Editing a nanobody against the bacterial endodeoxyribonuclease RuvC

The starting design is a 118-residue nanobody that sits against a largely helical surface of RuvC, the bacterial enzyme that cleaves Holliday junctions. All structures and outcomes described here are computational predictions, and none comes from an assay.

Target sequence: MRVVGMDLGSYQSGYGIVEKNGHNVFCVTFGEINLPRYKPLQKRLYIFYEKMEEIIKSYNPDEVAIEDLYLSLNVKTAFTLGQIRGVATLLAEKFGLPVFAYSPLEVKKAVVGYGLAQKEQVKAMIKRLLNLKELPTQNAADALAVALCHLNYLRI

Starting design: QVQLQESGGGLVQAGGSLRLSCAASGSIISSNPMGWYRQAPGKEREFVAAILLGGLRNYADSVKGRFTISRDNAKNTVYLQMNSLKPEDTAVYYCAVFDLSGGGYDYWGQGTQVTVSS

Predicted structure:
């Protein structure tokens, strides 16, 4: 089972791909999608689509896990992230991938053991648990965390 | 107060097996992600295995298929079953608790020596 986790942002989104084999998990890849701040939203959505499509084609995940953030944001940011999430969901459907959403509380509890963990704690824990060679960016760490969270909820 | 005690190390011939234990006070094992690391003389401490709260596990490539990490919550103990041991597995093995209670610090045991003779 290969899961792509996504931490969506207006200008920077994280992605992380984790594979489960029995009880064993390992990191396949992680990174960021950076969108140019000087381009309008319409163009940024297209760039996001192209980059995320290439990731899905390259790594062939089985499922998509997204962290649910829009309830905690101001209205303008929530609309922008809703559009980015809409593009991510469209891509998942294009490839026949089921999509699952998790709250930040669920993600933190699954990885660190409590929902009020700080960003540095999540990042450090992800590096240790997946034996990453270098500390990931915050966005990539959050994306890996949501993928791990999803794998914890899987029932065989 | 966190107290971690490794045990089960010793001398074993190549191809043999050992089971390391890491016992903790309280509910430390059931409430936190845990890991095993090792350090050979003159080398840096390296990752061996980790167990997540949901029971997912990760292993270093050098031990995958030979070592198994497990947790017994009733005994508040984490195990490392080491099979098909090789001389390169010779090291001091350390149990670690990750990010205890949100403090941001790892806590380590004192270590147990494993020596694999050819």
């Amino acid at each position: 089972m290969r899961v792509v986790g996504m931490d969506l942002g207006s200008y920077q989104s994280g992605y992380g791909i984790v594979e489960k084999n029995g009880h064993n998990v390992f990191c396949v890849t992680f990174g960021e999608i950076n969108l140019p701040r000087y381009k309008p939203l319409q163009k940024r959505l297209y760039i996001f689509y192209e980059k995320m499509e290439e990731i899905i084609k390259s790594y062939n995940p089985d499922e998509v896990a997204i962290e649910d953030l829009y309830l905690s944001l101001n209205v303008k940011t929530a609309f922008t992230l809703g559009q980015i999430r809409g593009v991510a969901t469209l891509l998942a459907e294009k490839f026949g991938l089921p999509v699952f959403a998790y709250s930040p509380l669920e993600v933190k509890k699954a990885v660190v053991g409590y929902g009020l963990a700080q960003k540095e704690q999540v990042k450090a824990m992800i590096k240790r648990l997946l034996n990453l060679k270098e500390l990931p960016t915050q966005n990539a760490a959050d994306a890996l965390a949501v993928a791990l969270c999803h794998l914890n909820y899987l029932r065989i | 107060q966190v107290q971690l005690q490794e045990s089960g190390g010793g001398l074993v011939q190549a191809g043999g097996s050992l089971r390391l234990s890491c016992a903790a006070s309280g509910s430390i094992i059931s409430s936190n992600p845990m890991g095993w690391y090792r350090q050979a003389p003159g080398k840096e401490r390296e990752f061996v295995a980790a167990i997540l709260l949901g029971g997912l596990r990760n292993y270093a490539d050098s031990v995958k298929g030979r070592f198994t990490i497990s947790r017994d919550n009733a005994k508040n103990t984490v195990y490392l079953q080491m099979n098909s041991l090789k001389p390169e597995d010779t090291a001091v093995y350390y149990c670690a608790v990750f990010d205890l209670s949100g403090g941001g610090y790892d806590y380590w045991g004192q270590g147990t020596q494993v020596t694999v003779s050819s």

Residues are numbered sequentially along each chain, without an antibody numbering scheme. The binder's Pro33, Ala50, Leu52 and Phe98 gather around target Leu129. In CDR2, Leu56 rests against target Lys20, Val25 and Leu151, Arg57 pairs its backbone with target His23 and Val25, and Asn58 hydrogen-bonds to the backbone of target Leu129 and Leu130. CDR3 reaches target Gln121, Met125 and Arg128. Each trial edits the best design so far, called the baseline.

1. With L52V+N58Q, the binder is predicted to bind RuvC far more loosely than the baseline. In CDR2, Leu52 lies against target Leu129 and Leu148, while Asn58 bonds to the target backbone. Valine shortens the first side chain and glutamine lengthens the second, so either could spoil the fit. The variant has no reliable pose, and neither edit is kept.

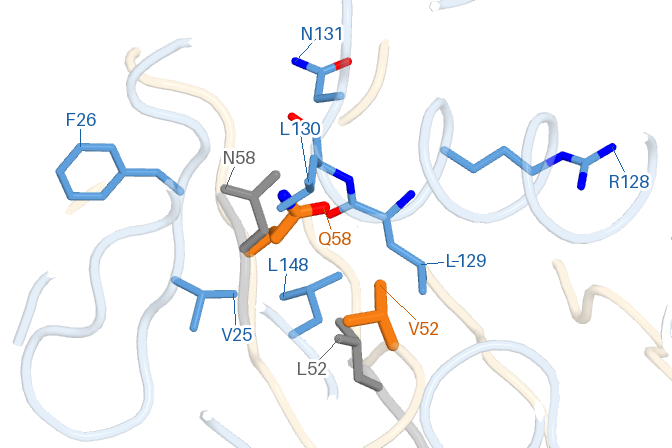
L52V+N58Q laid onto the baseline pose near target Leu129, Leu130 and Leu148, with old side chains gray, new ones orange and target residues blue. In every panel, a dashed line is a polar contact in that particular model; a bond that most other predictions lack is treated as absent in the text.

2. Once D99M+D106K is introduced, binding is expected to decrease sharply. These CDR3 aspartates meet target Gln121 and Arg128 respectively, the latter through a salt bridge. Lysine would set a positive charge against that arginine, a plausible penalty, but the variant cannot be placed with confidence and the methionine may also contribute.

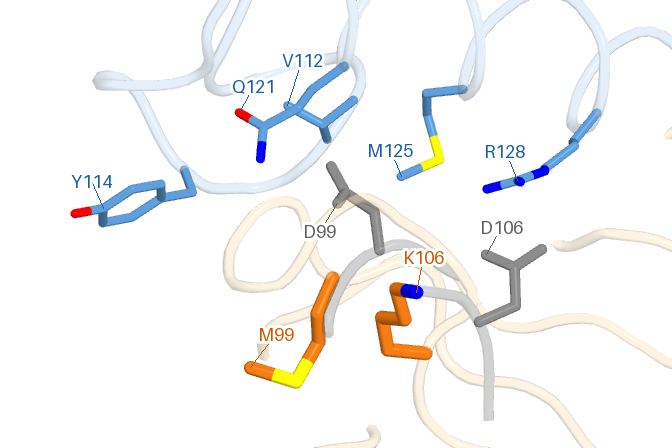
D99M+D106K with target Gln121, Met125 and Arg128.

3. Carrying G54H, the binder is modelled as binding far less readily. Gly54 in CDR2 only grazes target Asn152, whereas histidine packs against it. However, binder Leu56 loses its contacts with target Val25 and Leu151, suggesting that a side chain at position 54 disturbs the loop and costs more than it adds.

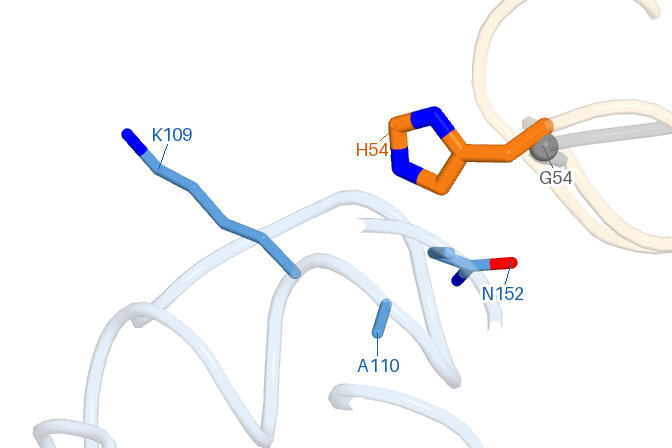
G54H beside target Lys109, Ala110 and Asn152.

4. N58D is predicted to loosen binding greatly. Aspartate is nearly the same shape as asparagine, but it is negatively charged and lacks the amide hydrogens that can bond to backbone carbonyls. No dependable pose emerges, so loss of the bonds to target Leu129 and Leu130 is an inferred cause. The starting design remains the baseline.

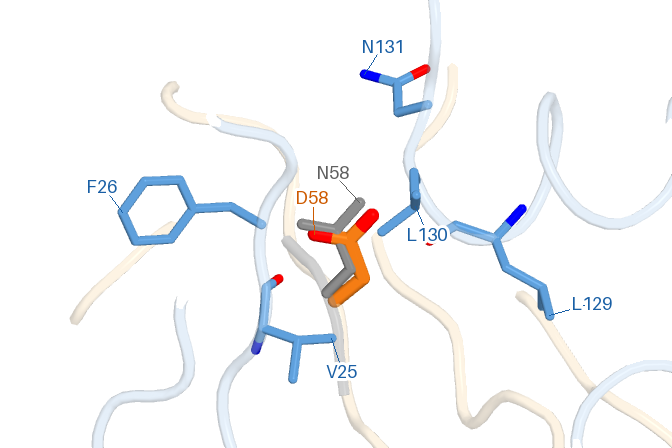
N58D laid onto the baseline pose near target Leu129, Leu130 and Asn131.

5. With R57T+G102P, binding is expected to increase relative to the baseline. Binder Thr57 preserves the backbone pairing with target His23 and Val25, and replaces arginine's packing against His23 with a hydrogen bond to that residue's backbone. In CDR3, Pro102 gives up glycine's backbone bond to target Gln121 and rests on target Tyr114, while binder Phe98 loses touch with target Leu129. Proline suits an aromatic surface and may stiffen the loop, although the effects of the two edits cannot be separated. Both are carried forward.

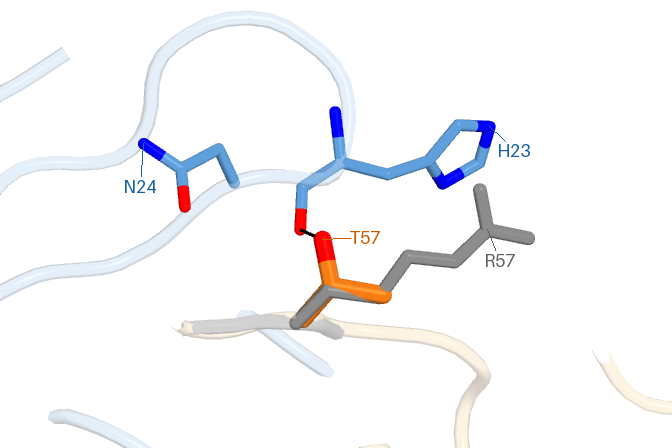
R57T beside target His23 and Asn24.

6. The P33I+F98W variant is computed to bind far less readily. In the baseline, Pro33 of CDR1 touches target Val112, Met125 and Leu129, and Phe98 of CDR3 touches target Met125 and Arg128. Enlarging both may crowd the space around that methionine, but there is no trustworthy pose to confirm this. Both edits are dropped.

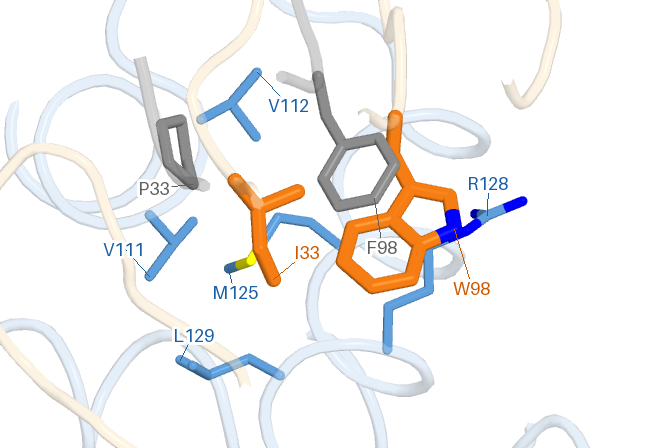
P33I+F98W with target Val112, Met125, Arg128 and Leu129.

7. For S101Y+D106E, the prediction is much looser binding. Binder Tyr101 lies against target Tyr114 as serine does, and binder Glu106 retains the salt bridge to target Arg128. The contacts therefore do not explain the loss, and the baseline stands.

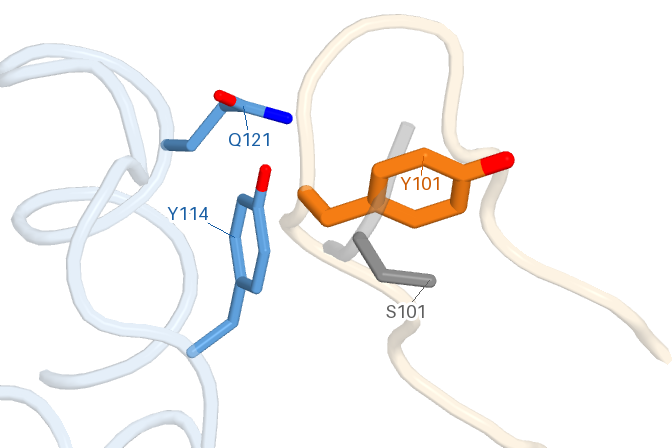
S101Y near target Tyr114 and Gln121.

8. Once L100Y+D106R is introduced, binding is expected to fall steeply. Binder Leu100 nestles among target Val112, Ala117, Gln121 and Met125, where tyrosine may be too bulky. Arginine at binder position 106 would also confront target Arg128 with a like charge. The variant's placement is uncertain, and either edit could be responsible.

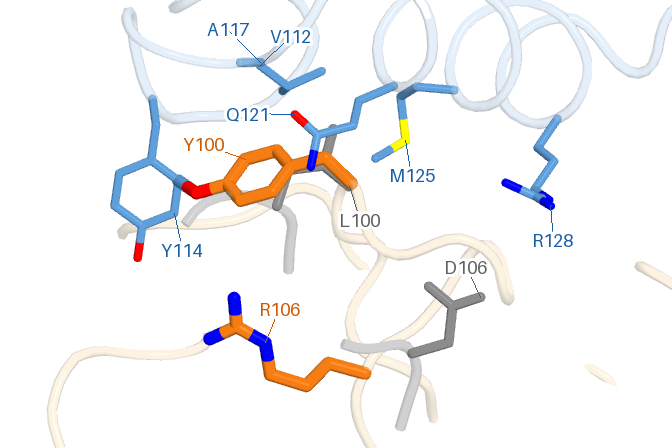
L100Y+D106R with target Val112, Ala117, Gln121, Met125 and Arg128.

9. Carrying F98Q, the binder is predicted to bind far less readily. The ring of binder Phe98 offers a broad nonpolar face to target Met125 and Arg128, both residue types that associate well with aromatics. A flexible, polar glutamine probably cannot replace that surface, though the variant yields no reliable pose to inspect.

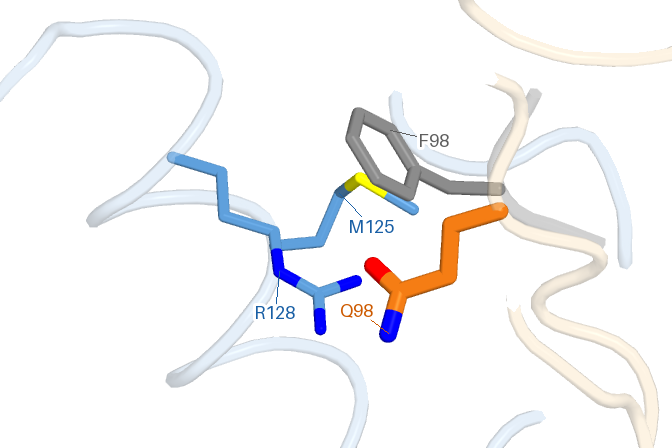
F98Q laid onto the baseline pose beside target Met125 and Arg128.

10. With S101G, modelled binding is looser than in the baseline. This CDR3 position trades contact with target Tyr114 for a backbone hydrogen bond to target Gln121. Elsewhere, binder Gly54 gains a backbone bond to target Arg155, and binder Asp99 meets target Met125. However, binder Pro33 and Leu100 both lose target Val112, and Leu100 also loses target Gln121. A more flexible loop may be giving up packing that matters more than the new bonds, and serine stays.

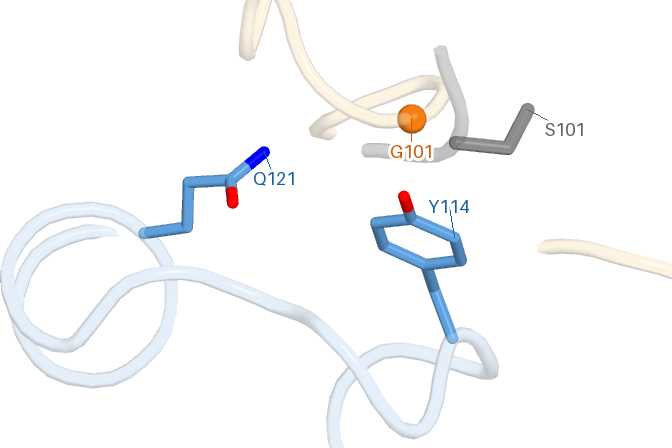
S101G near target Tyr114 and Gln121.

11. After N58T, binding is expected to stay about level with the baseline. Binder Thr58 keeps the hydrogen bond to the backbone of target Leu129 and packs against target Val25 and Leu129, but no longer engages target Leu130. Binder Pro33 also loses target Met125. A small, neutral hydrogen-bond donor appears sufficient here, with the new packing perhaps offsetting the losses. The baseline keeps asparagine.

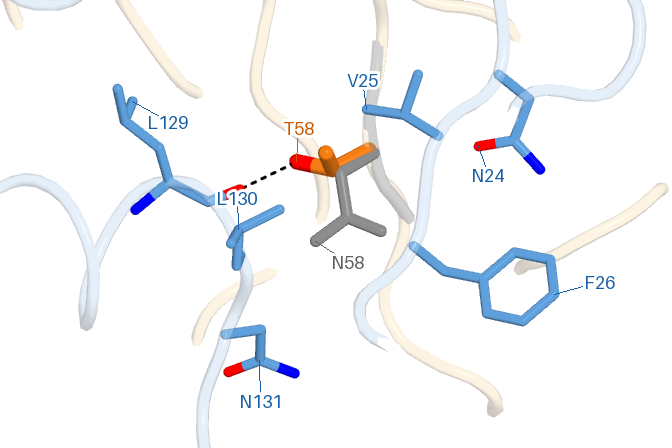
N58T among target Val25, Leu129 and Leu130.

12. The N58Y variant is computed to bind far less readily. Tyrosine can donate a hydrogen bond, but its hydroxyl sits beyond a large ring that probably cannot fit where asparagine and threonine approach the backbone of target Leu129. Without a dependable pose, this crowding remains an inference.

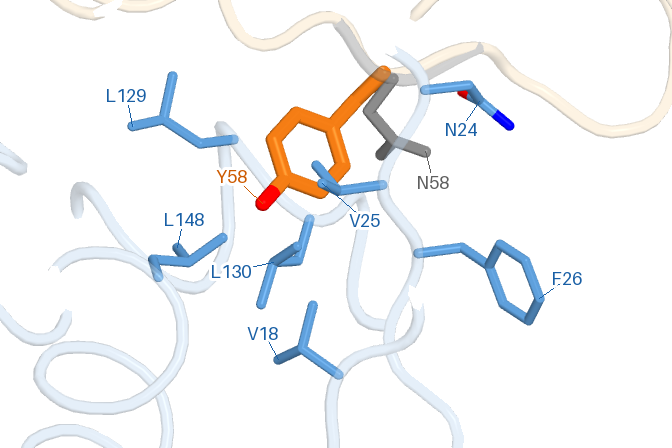
N58Y laid onto the baseline pose near target Val25, Phe26, Leu129 and Leu130.

13. G54K+S101G is predicted to make binding far looser. Binder Lys54 packs against target Asn152, which glycine only skims, while binder Gly101 has just marginal contact with target Tyr114 and Gln121. Because S101G alone costs less, lysine probably adds to the loss, in keeping with the result for histidine at the same position. Neither edit is retained.

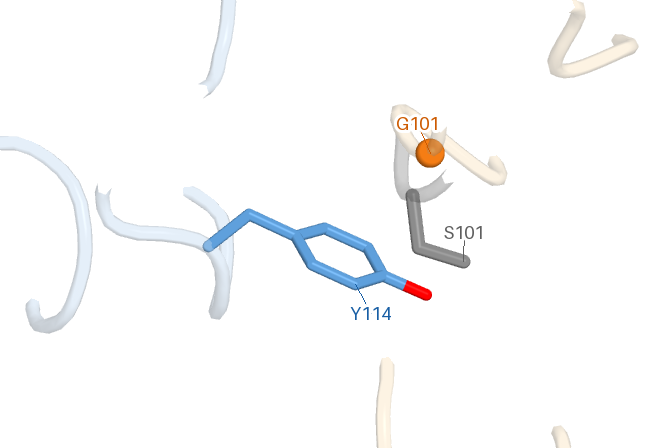
S101G beside target Tyr114.

14. With L53I+T57R, binding is expected to increase over the baseline. In CDR2, Leu53 merely brushes target Lys109, Ala110, Val112 and Gly113, whereas isoleucine, branched nearer the backbone, settles against the nonpolar Val112. The restored binder Arg57 packs against target His23 again, giving up threonine's extra hydrogen bond but keeping the backbone pairing. The new hydrophobic contact may help, although neither edit is tested alone. Both enter the baseline.

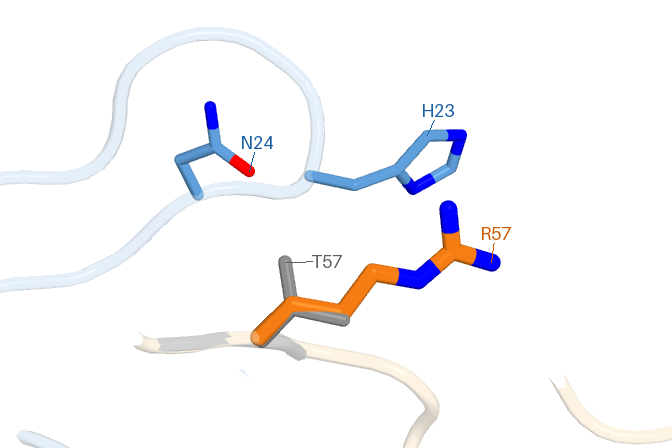
T57R beside target His23 and Asn24.

15. Carrying Y105Q, the binder is predicted to bind more readily. Neither tyrosine nor glutamine at this CDR3 position makes a persistent contact with RuvC, so the contacts leave the gain unexplained. The edit is kept.

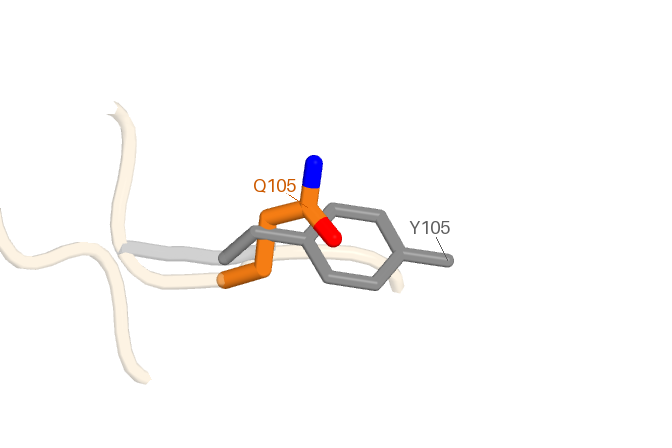
Y105Q, with no target residue close enough to be drawn.

The best design overall is the starting nanobody with L53I+G102P+Y105Q, position 57 having returned to arginine. It is predicted to bind far better than the start, and its interface is modelled with confidence.

Final design: QVQLQESGGGLVQAGGSLRLSCAASGSIISSNPMGWYRQAPGKEREFVAAILIGGLRNYADSVKGRFTISRDNAKNTVYLQMNSLKPEDTAVYYCAVFDLSPGGQDYWGQGTQVTVSS

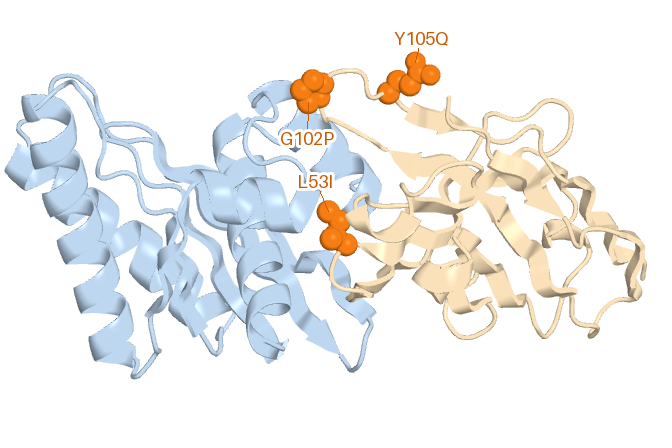
The whole final complex, with the target pale blue, the binder pale orange and the side chains of L53I+G102P+Y105Q as orange spheres.

The predictions favor a binder that covers target Val112, Met125, Leu129 and Leu148 with closely fitting nonpolar side chains. Binder Pro33, Ala50, Leu52, Ile53 and Leu100 supply that surface, together with an aromatic ring at position 98. At the margins, binder Leu56 meets target Val25 and Leu151, binder Ser101 and Pro102 lie against target Tyr114, and glutamine is preferred to tyrosine at binder position 105 despite making no steady contact.

Among the polar contacts, binder position 57 pairs its backbone with target His23 and Val25 as either arginine or threonine. Binder position 58 suits a compact, neutral donor, asparagine or threonine, directed at the target backbone. Binder Asp106 complements target Arg128 and is the safest choice there, although every replacement is tested alongside another edit.

In the binder, the predictions disfavor an acidic or bulky residue at 58, large side chains in place of Gly54, glutamine at 98 and glycine at 101. With less certainty, they also argue against a positive charge at 106 and against enlarging the residues that surround target Met125.